The target is the HypC/HybG/HupF family hydrogenase formation chaperone from Ignisphaera aggregans.

Target sequence: MCLGVVGRVEEIMDMVAKVNIGGAIVEVINAIEDLAVGDLVIVHAGLAIEKISREGLIDNIVLFYDIQKYHYIANGYSEEEAARMALNDIVSYGAELGISVDEIISRISLSSRYEKYFGDKC

Starting nanobody, numbered sequentially along the chain: EVQLVESGGGLVQPGGSLRLSCTASGMDVREYYVGWYRQAPGNQRELAATIGIDGKLVYADSVKGRFTISRDKNTVYLQMNSLKPEDTAVYYCHLLDLSDTDNPKQYWGQGTQVTVSS

This is the structural model for those sequences.
């Protein structure tokens, strides 16, 4: 199973791109044809491996909801508290990426999407 | 019943400042995900700033460094400095109730007009 981080392309220098991940600029190998400045990409192991569509970005956010919920349960919160805190985290993350509350909430119940985006990319 | 009442909008010259307020009667807004959104004519409503239940702040790139969101017990504020013509919009207060995560509820104010024009 393979997890990547999402970054925004700030600069492209042929085979290398500068990608903004959470405010930090990281230089990565560009493995994407037709990459453009402003694109959102999945970064794994120093590679920009895939442009993320809006659909894929929303699915990535929803998968992090499950991860965050489990994290809070493991730290002693009730399931209800963990769900509330995880949803707050995901809504905040979506806001940073321009994803609406409605888009996130409508997609939370689609639990099987993790395999679609990460199952064969490691 | 939750009511959100915005105030503080108006006409201001470029470079000016405004402070928007949103009063949520009967609510402690610090327990909710709250924010300010804006809608210019012909555009979709967009985020300006939010505060999560954990206090995390999110700003749209277009307003970072110029806008500051804050809150006290029953009021959410938006301090808008160095205003530009492109900030002209109706500004809406937003409250997201996450107490029932299976059926989250959103509340919107009626909006307050901000016009930045010389």
């Amino acid at each position: 199973m393979c997890l990547g981080v999402v970054g925004r392309v700030e600069e492209i220098m042929d085979m290398v791109a500068k990608v903004n991940i959470g405010g930090a600029i990281v230089e990565v190998i560009n493995a994407i044809e037709d990459l453009a400045v402003g694109d959102l990409v999945i970064v794994h192991a120093g590679l920009a491996i895939e442009k993320i569509s809006r659909e894929g970005l929303i699915d990535n956010i929803v998968l992090f909801y499950d991860i965050q919920k489990y994290h809070y349960i493991a730290n002693g919160y009730s399931e209800e508290e963990a769900a509330r805190m995880a949803l707050n985290d995901i809504v905040s993350y979506g806001a940073e990426l321009g994803i609406s509350v409605d888009e996130i909430i409508s997609r939370i119940s689609l639990s099987s999407r993790y395999e679609k985006y990460f199952g064969d990319k490691c | 019943e939750v009511q959100l009442v915005e105030s503080g909008g108006g006409l201001v010259q470029p470079g000016g400042s405004l402070r928007l307020s949103c009063t949520a009667s009967g609510m402690d807004v610090r327990e909710y995900y709250v924010g300010w959104y804006r809608q210019a004519p012909g555009n979709q409503r967009e985020l300006a700033a939010t505060i999560g239940i954990d206090g995390k702040l999110v700003y749209a790139d277009s307003v970072k460094g110029r806008f500051t969101i804050s809150r006290d017990k029953n009021t959410v504020y938006l301090q808008m400095n160095s205003l530009k013509p492109e900030d002209t919009a109706v500004y809406y207060c937003h409250l997201l109730d996450l107490s029932d995560t299976d059926n989250p509820k959103q509340y919107w104010g009626q909006g307050t007009q901000v016009t930045v024009s010389s």

All structures and effects on binding described here are computational predictions, not measurements.

## Design 1

Tyr33Ile in CDR1 and Leu98Ile in CDR3 are together expected to help. Binder position 33 keeps target Val91 and trades Ser92 for Asn88, while position 98 adds target Arg84 to Leu87 and Asn88. Branched hydrophobic side chains may fit this helix more snugly, although binder Lys56 loses its salt bridge to target Glu96. This design becomes the template.

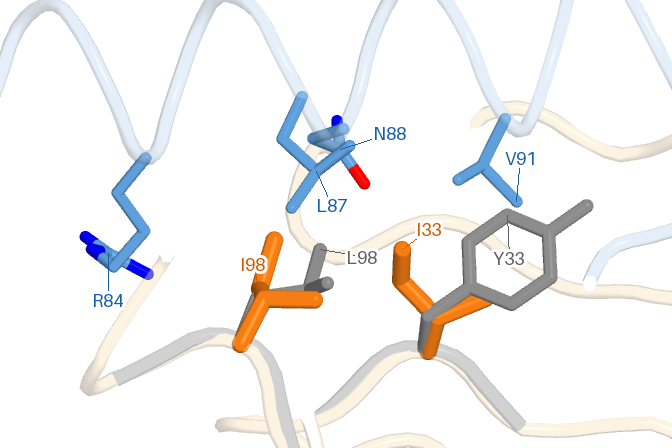
Tyr33Ile and Leu98Ile near target Arg84, Leu87, Asn88 and Val91, with old side chains gray, new ones orange and target residues blue. Here and below, any dashes link polar atoms that lie close in one sampled model; only those that persist from model to model count as bonds in the text.

## Design 2

Combining Val58Asn, Leu96Trp and Ile98Asp is expected to hurt badly, and no reliable complex emerges. The original residues cover target Ala95 and Glu96, Val91 and Val101, and Arg84, Leu87 and Asn88, respectively. Added polarity or tryptophan's bulk could each disrupt this packing.

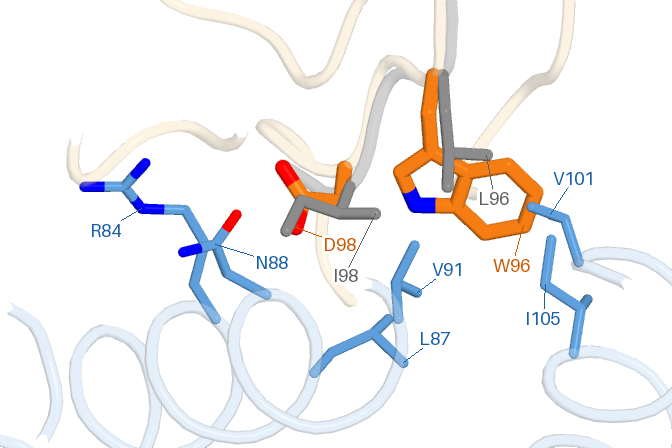
Leu96Trp and Ile98Asp overlaid on the template pose, near target Leu87, Val91 and Val101.

## Design 3

Ile33Asp, Lys56Gln and Thr101Asp are expected to hurt severely, leaving the binding mode uncertain. Binder Ile33 and Thr101 lie against target Val91 and Leu87, respectively, where carboxylates are probably costly to bury. Glutamine also cannot keep the salt bridge that Lys56 makes with target Glu10 in the template.

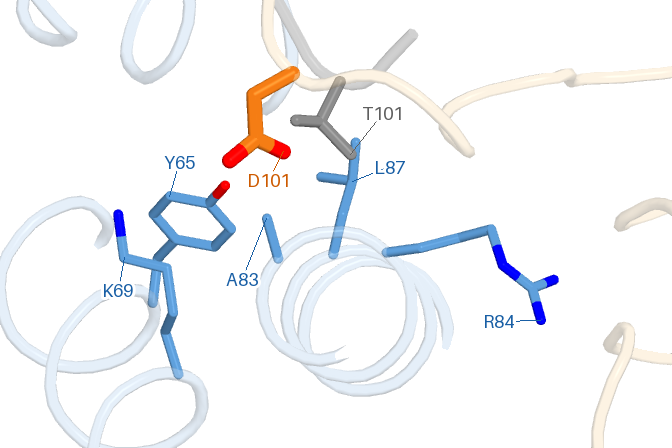
Thr101Asp overlaid on the template pose, near target Ala83, Arg84 and Leu87.

## Design 4

Glu31Asp is expected to make little difference. Binder Glu31 only grazes target Arg84, and the shorter aspartate has no lasting contact, so the position appears peripheral. The template is unchanged.

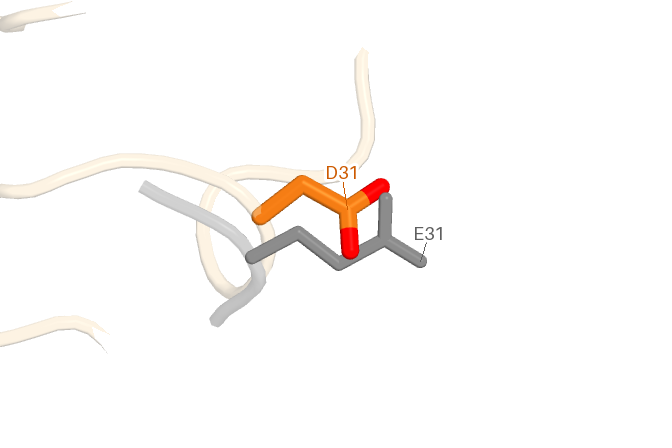
Glu31Asp, with no target residue close enough to draw.

## Design 5

On its own, Pro104Phe is expected to hurt greatly. The CDR3 proline rests on target Ile105, whereas the variant cannot be placed with confidence. The aromatic ring may be too large for this spot.

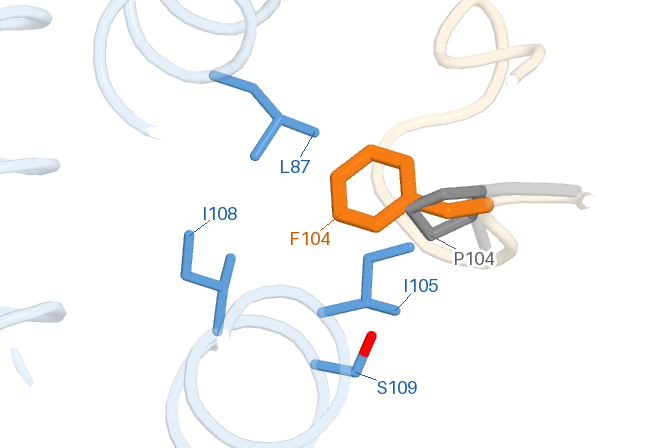
Pro104Phe overlaid on the template pose, near target Leu87, Ile105, Ile108 and Ser109.

## Design 6

The pair Ile33Val and Ile98Val is expected to hurt badly, with no dependable pose. Each mutation removes just one carbon from a binder side chain lying along the target helix between Arg84 and Val91. At least one position seems to need the extra reach.

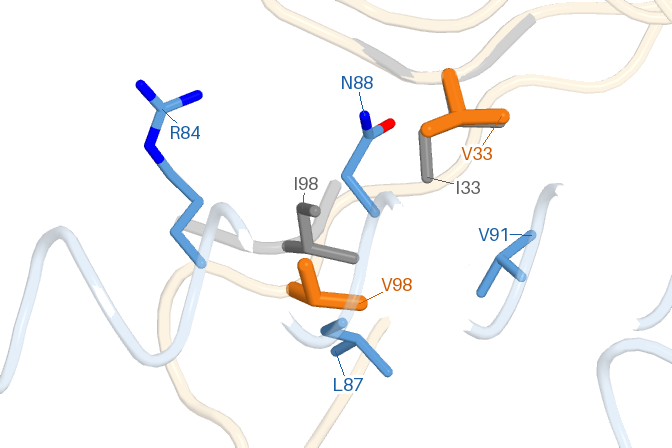
Ile33Val and Ile98Val overlaid on the template pose, near target Arg84, Leu87, Asn88 and Val91.

## Design 7

Gly52Arg, Asp54Lys and Thr101Val are expected to hurt severely, and the complex is no longer well defined. Arginine may crowd target Asn88, which binder Gly52 just brushes. Replacing Asp54 should relieve repulsion from target Asp89 but gives up a hydrogen bond to Asn88. Valine removes a hydroxyl beside target Ala83, Arg84 and Leu87.

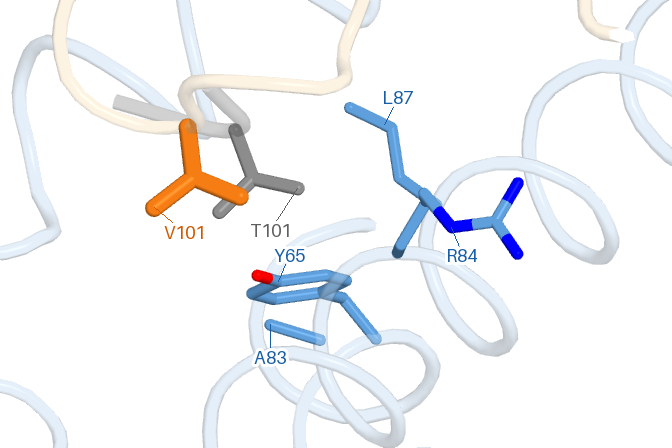
Thr101Val overlaid on the template pose, near target Ala83, Arg84 and Leu87.

## Design 8

With Gly55Asp, Ser99Thr and Pro104Val, predicted binding is essentially unchanged, and the template stays. Binder position 55 remains without a steady partner, and Thr99 only skims target Glu80 and Arg84. Val104 covers target Ile105 as proline does, suggesting that compact size matters more here than the proline ring.

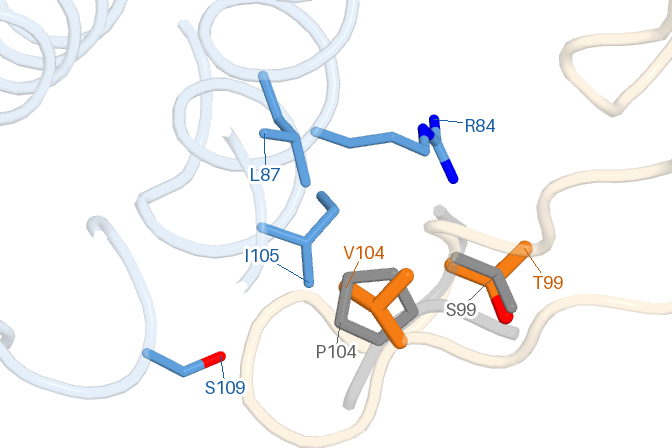
Ser99Thr and Pro104Val near target Arg84, Leu87, Ile105 and Ser109.

## Design 9

Three CDR2 mutations, Thr50Met, Asp54Glu and Lys56Tyr, are expected to help. Binder Met50 reaches target Ala95, which Thr50 scarcely meets and which framework Leu47 now leaves. Glu54 loses the hydrogen bond to target Asn88 but avoids the like charge of Asp89.

Binder Tyr56 gives up the salt bridge to target Glu10, but hydrogen-bonds to Arg8 and lies against Arg8, Asn20, Gly22, Ser92 and Tyr93. A neutral ring plausibly suits Arg8 better than a positive lysine does. The binder also gains a Leu57 backbone hydrogen bond to target Arg8 and a Lys64 salt bridge to target Glu96. All three mutations enter the template.

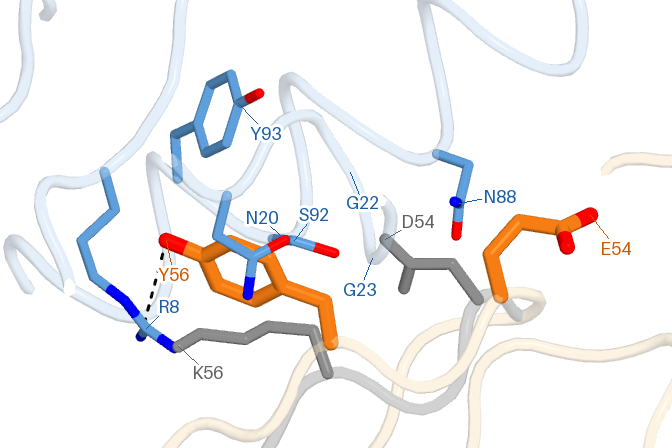
Asp54Glu and Lys56Tyr near target Arg8, Asn20, Gly22, Asn88, Ser92 and Tyr93.

## Design 10

Asp102Glu in the binder is expected to be about neutral and is not kept. The aspartate has only marginal contact with target Ser109 and Ser112, and the glutamate finds no steady partner.

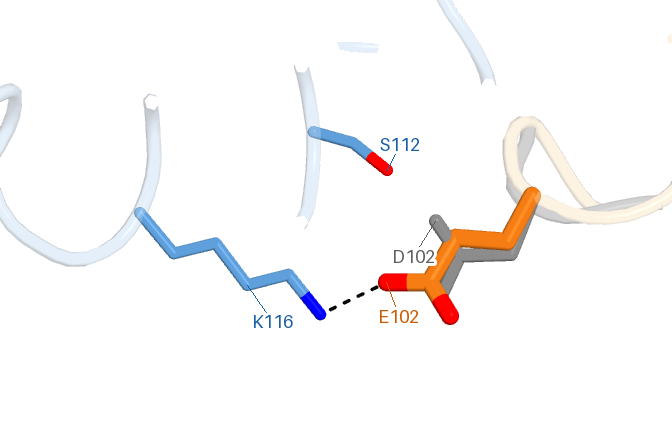
Binder Asp102Glu near target Ser112 and Lys116.

## Design 11

Together, Ile53Leu, Glu54Thr and Tyr56Ala are expected to hurt. Binder Leu53 keeps the backbone hydrogen bond to target Asn88 and adds Arg84, while Thr54 meets target Gly22. Ala56, however, loses all the tyrosine's contacts, and the bonds from binder Leu57 and Lys64 disappear. The missing ring is the likeliest cause, though it is not tested alone.

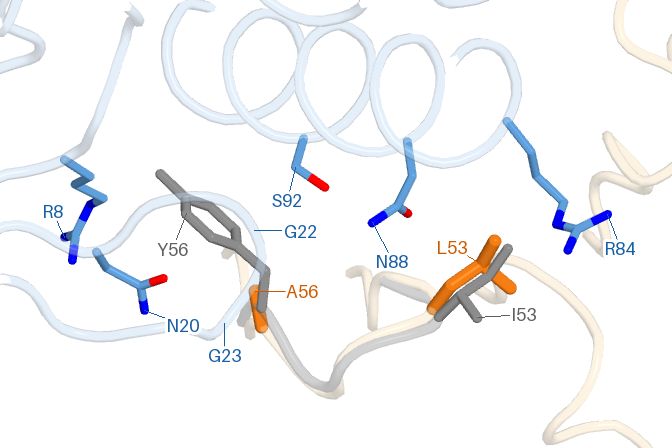
Ile53Leu and Tyr56Ala near target Arg8, Asn20, Gly22, Arg84, Asn88 and Ser92.

## Design 12

Ile33Tyr, Val58Met and Gln106Asn are expected to hurt greatly, yielding no credible placement. The first two add bulk against target Val91 and Ala95, and the shorter Asn106 may miss glutamine's hydrogen bond to target Asp102. Since the starting nanobody accommodates Tyr33, that reversion may not be the cause by itself.

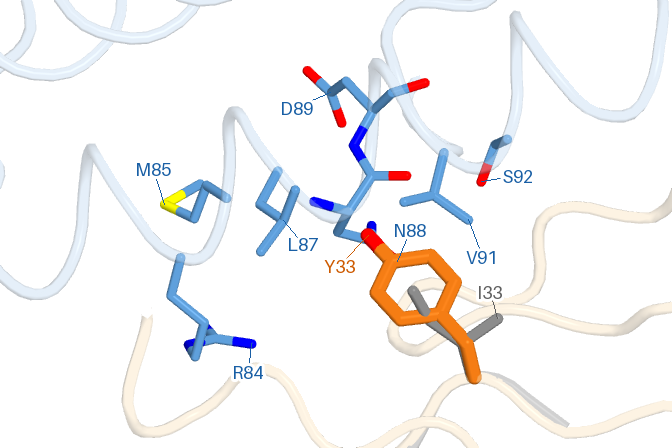
Ile33Tyr overlaid on the template pose, near target Asn88, Val91 and Ser92.

## Design 13

Pairing Leu57Gly with Val58Tyr is expected to hurt badly, and the pose becomes unreliable. Glycine could loosen the binder backbone that hydrogen-bonds to target Arg8, and tyrosine may not fit where valine meets target Ala95.

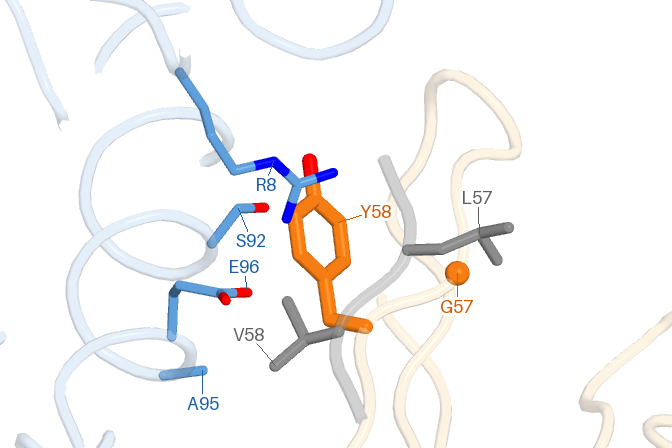
Leu57Gly and Val58Tyr overlaid on the template pose, near target Arg8, Ser92, Ala95 and Glu96.

## Design 14

The single mutation Gly52Pro is expected to help. Like glycine, proline makes only light contact with target Asn88 and Ser92. Binder Glu54 gains a backbone hydrogen bond to Asn88, and Leu47 returns to target Ala95. In exchange, Ile53 stops packing against Asn88, and Tyr56 loses target Asn20 and its hydrogen bond to Arg8. These mixed changes do not clearly explain the gain, but proline may stiffen CDR2 in a useful shape. Pro52 joins the template.

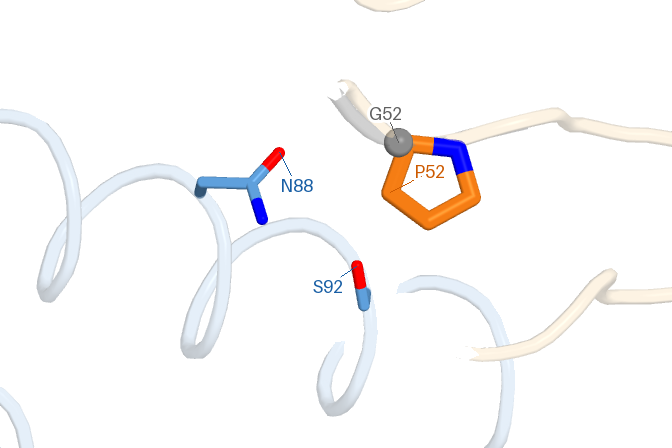
Gly52Pro near target Asn88 and Ser92.

## Design 15

Glu54Asp, Ile98Met and Thr101Val are expected to hurt. Binder Asp54 preserves the backbone hydrogen bond to target Asn88, but Met98 loses target Arg84 and Val101 loses target Leu87. Thinner CDR3 packing on this helix may outweigh a new contact between binder Leu96 and target Ile105.

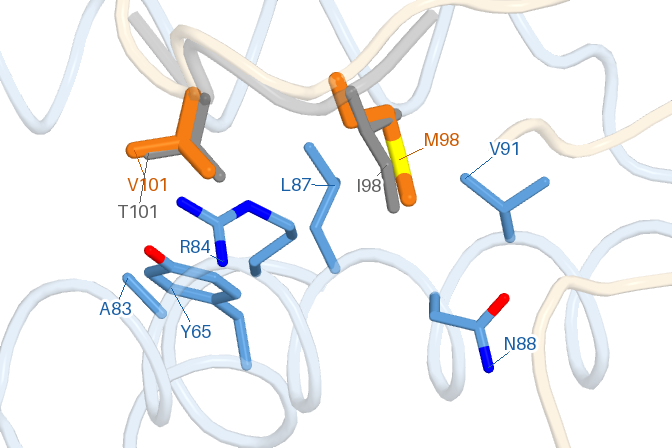
Ile98Met and Thr101Val near target Ala83, Arg84, Leu87 and Asn88.

## Design 16

Leu96Gly alone is expected to hurt severely, leaving no well-defined complex. Binder Leu96 spans target Val91 and Val101. Glycine removes this hydrophobic bridge and may also loosen the base of CDR3.

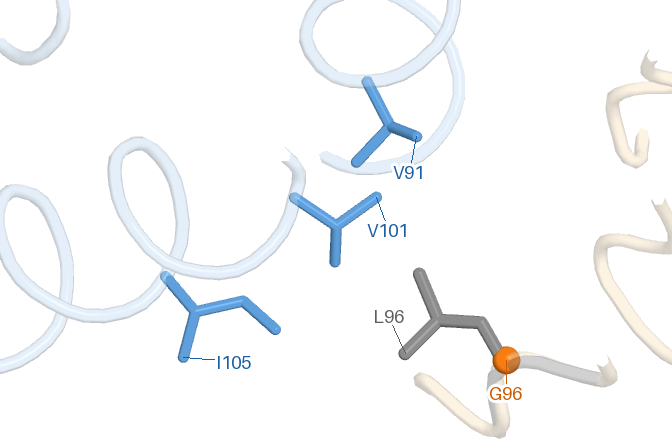
Leu96Gly overlaid on the template pose, near target Val91, Val101 and Ile105.

## Design 17

By itself, Ile33Asp is expected to hurt greatly, with no trustworthy pose. It puts a charge where binder Ile33 covers target Asn88 and Val91, probably at a high desolvation cost. This mutation could suffice to explain design 3.

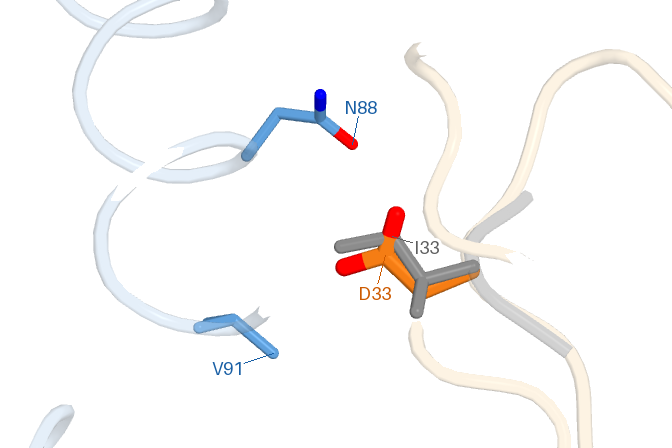
Ile33Asp overlaid on the template pose, near target Asn88 and Val91.

## Final design and target preferences

Design 14 is the best overall, carrying Tyr33Ile, Thr50Met, Gly52Pro, Asp54Glu, Lys56Tyr and Leu98Ile. Its interface is modelled confidently, and it is predicted to bind far better than the starting nanobody.

Final sequence: EVQLVESGGGLVQPGGSLRLSCTASGMDVREYIVGWYRQAPGNQRELAAMIPIEGYLVYADSVKGRFTISRDKNTVYLQMNSLKPEDTAVYYCHLLDISDTDNPKQYWGQGTQVTVSS

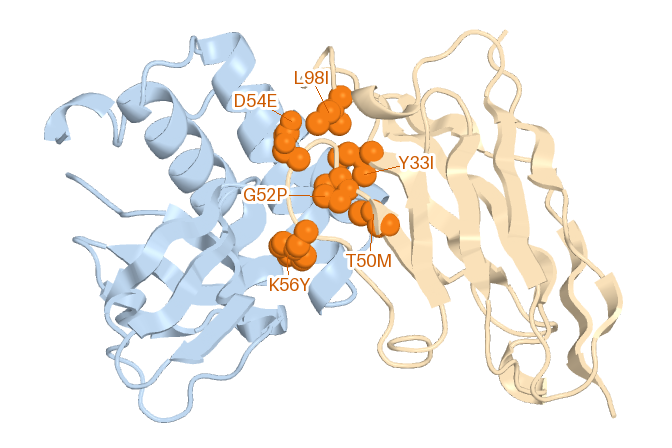
The final complex, with the target pale blue, the binder pale orange and side chains that differ from the start as orange spheres.

The predictions favor closely fitted, mostly aliphatic side chains along the target helix from Ala83 to Ala95. Binder Ile33, Ile98 and Thr101 cover the stretch up to Val91, while Leu47, Met50 and Val58 surround Ala95. Binder Leu96 bridges target Val91 and Val101, and a compact proline or valine at 104 suits target Ile105.

At the edges, the predictions favor binder Tyr56 against target Arg8 and Tyr93, and Pro52 ahead of the backbone hydrogen bonds from residues 53 and 54 to target Asn88. Binder Gln106 supplies a hydrogen bond to target Asp102. Binder positions 31, 55, 99 and 102 tolerate the mutations tried, without benefit.

The clearest things to avoid in the binder are aspartate at 33, glycine at 96 and phenylalanine at 104. Evidence from combined mutations also argues against shortening both isoleucines at 33 and 98, placing acids at 98 or 101, enlarging Val58 and removing the ring at 56.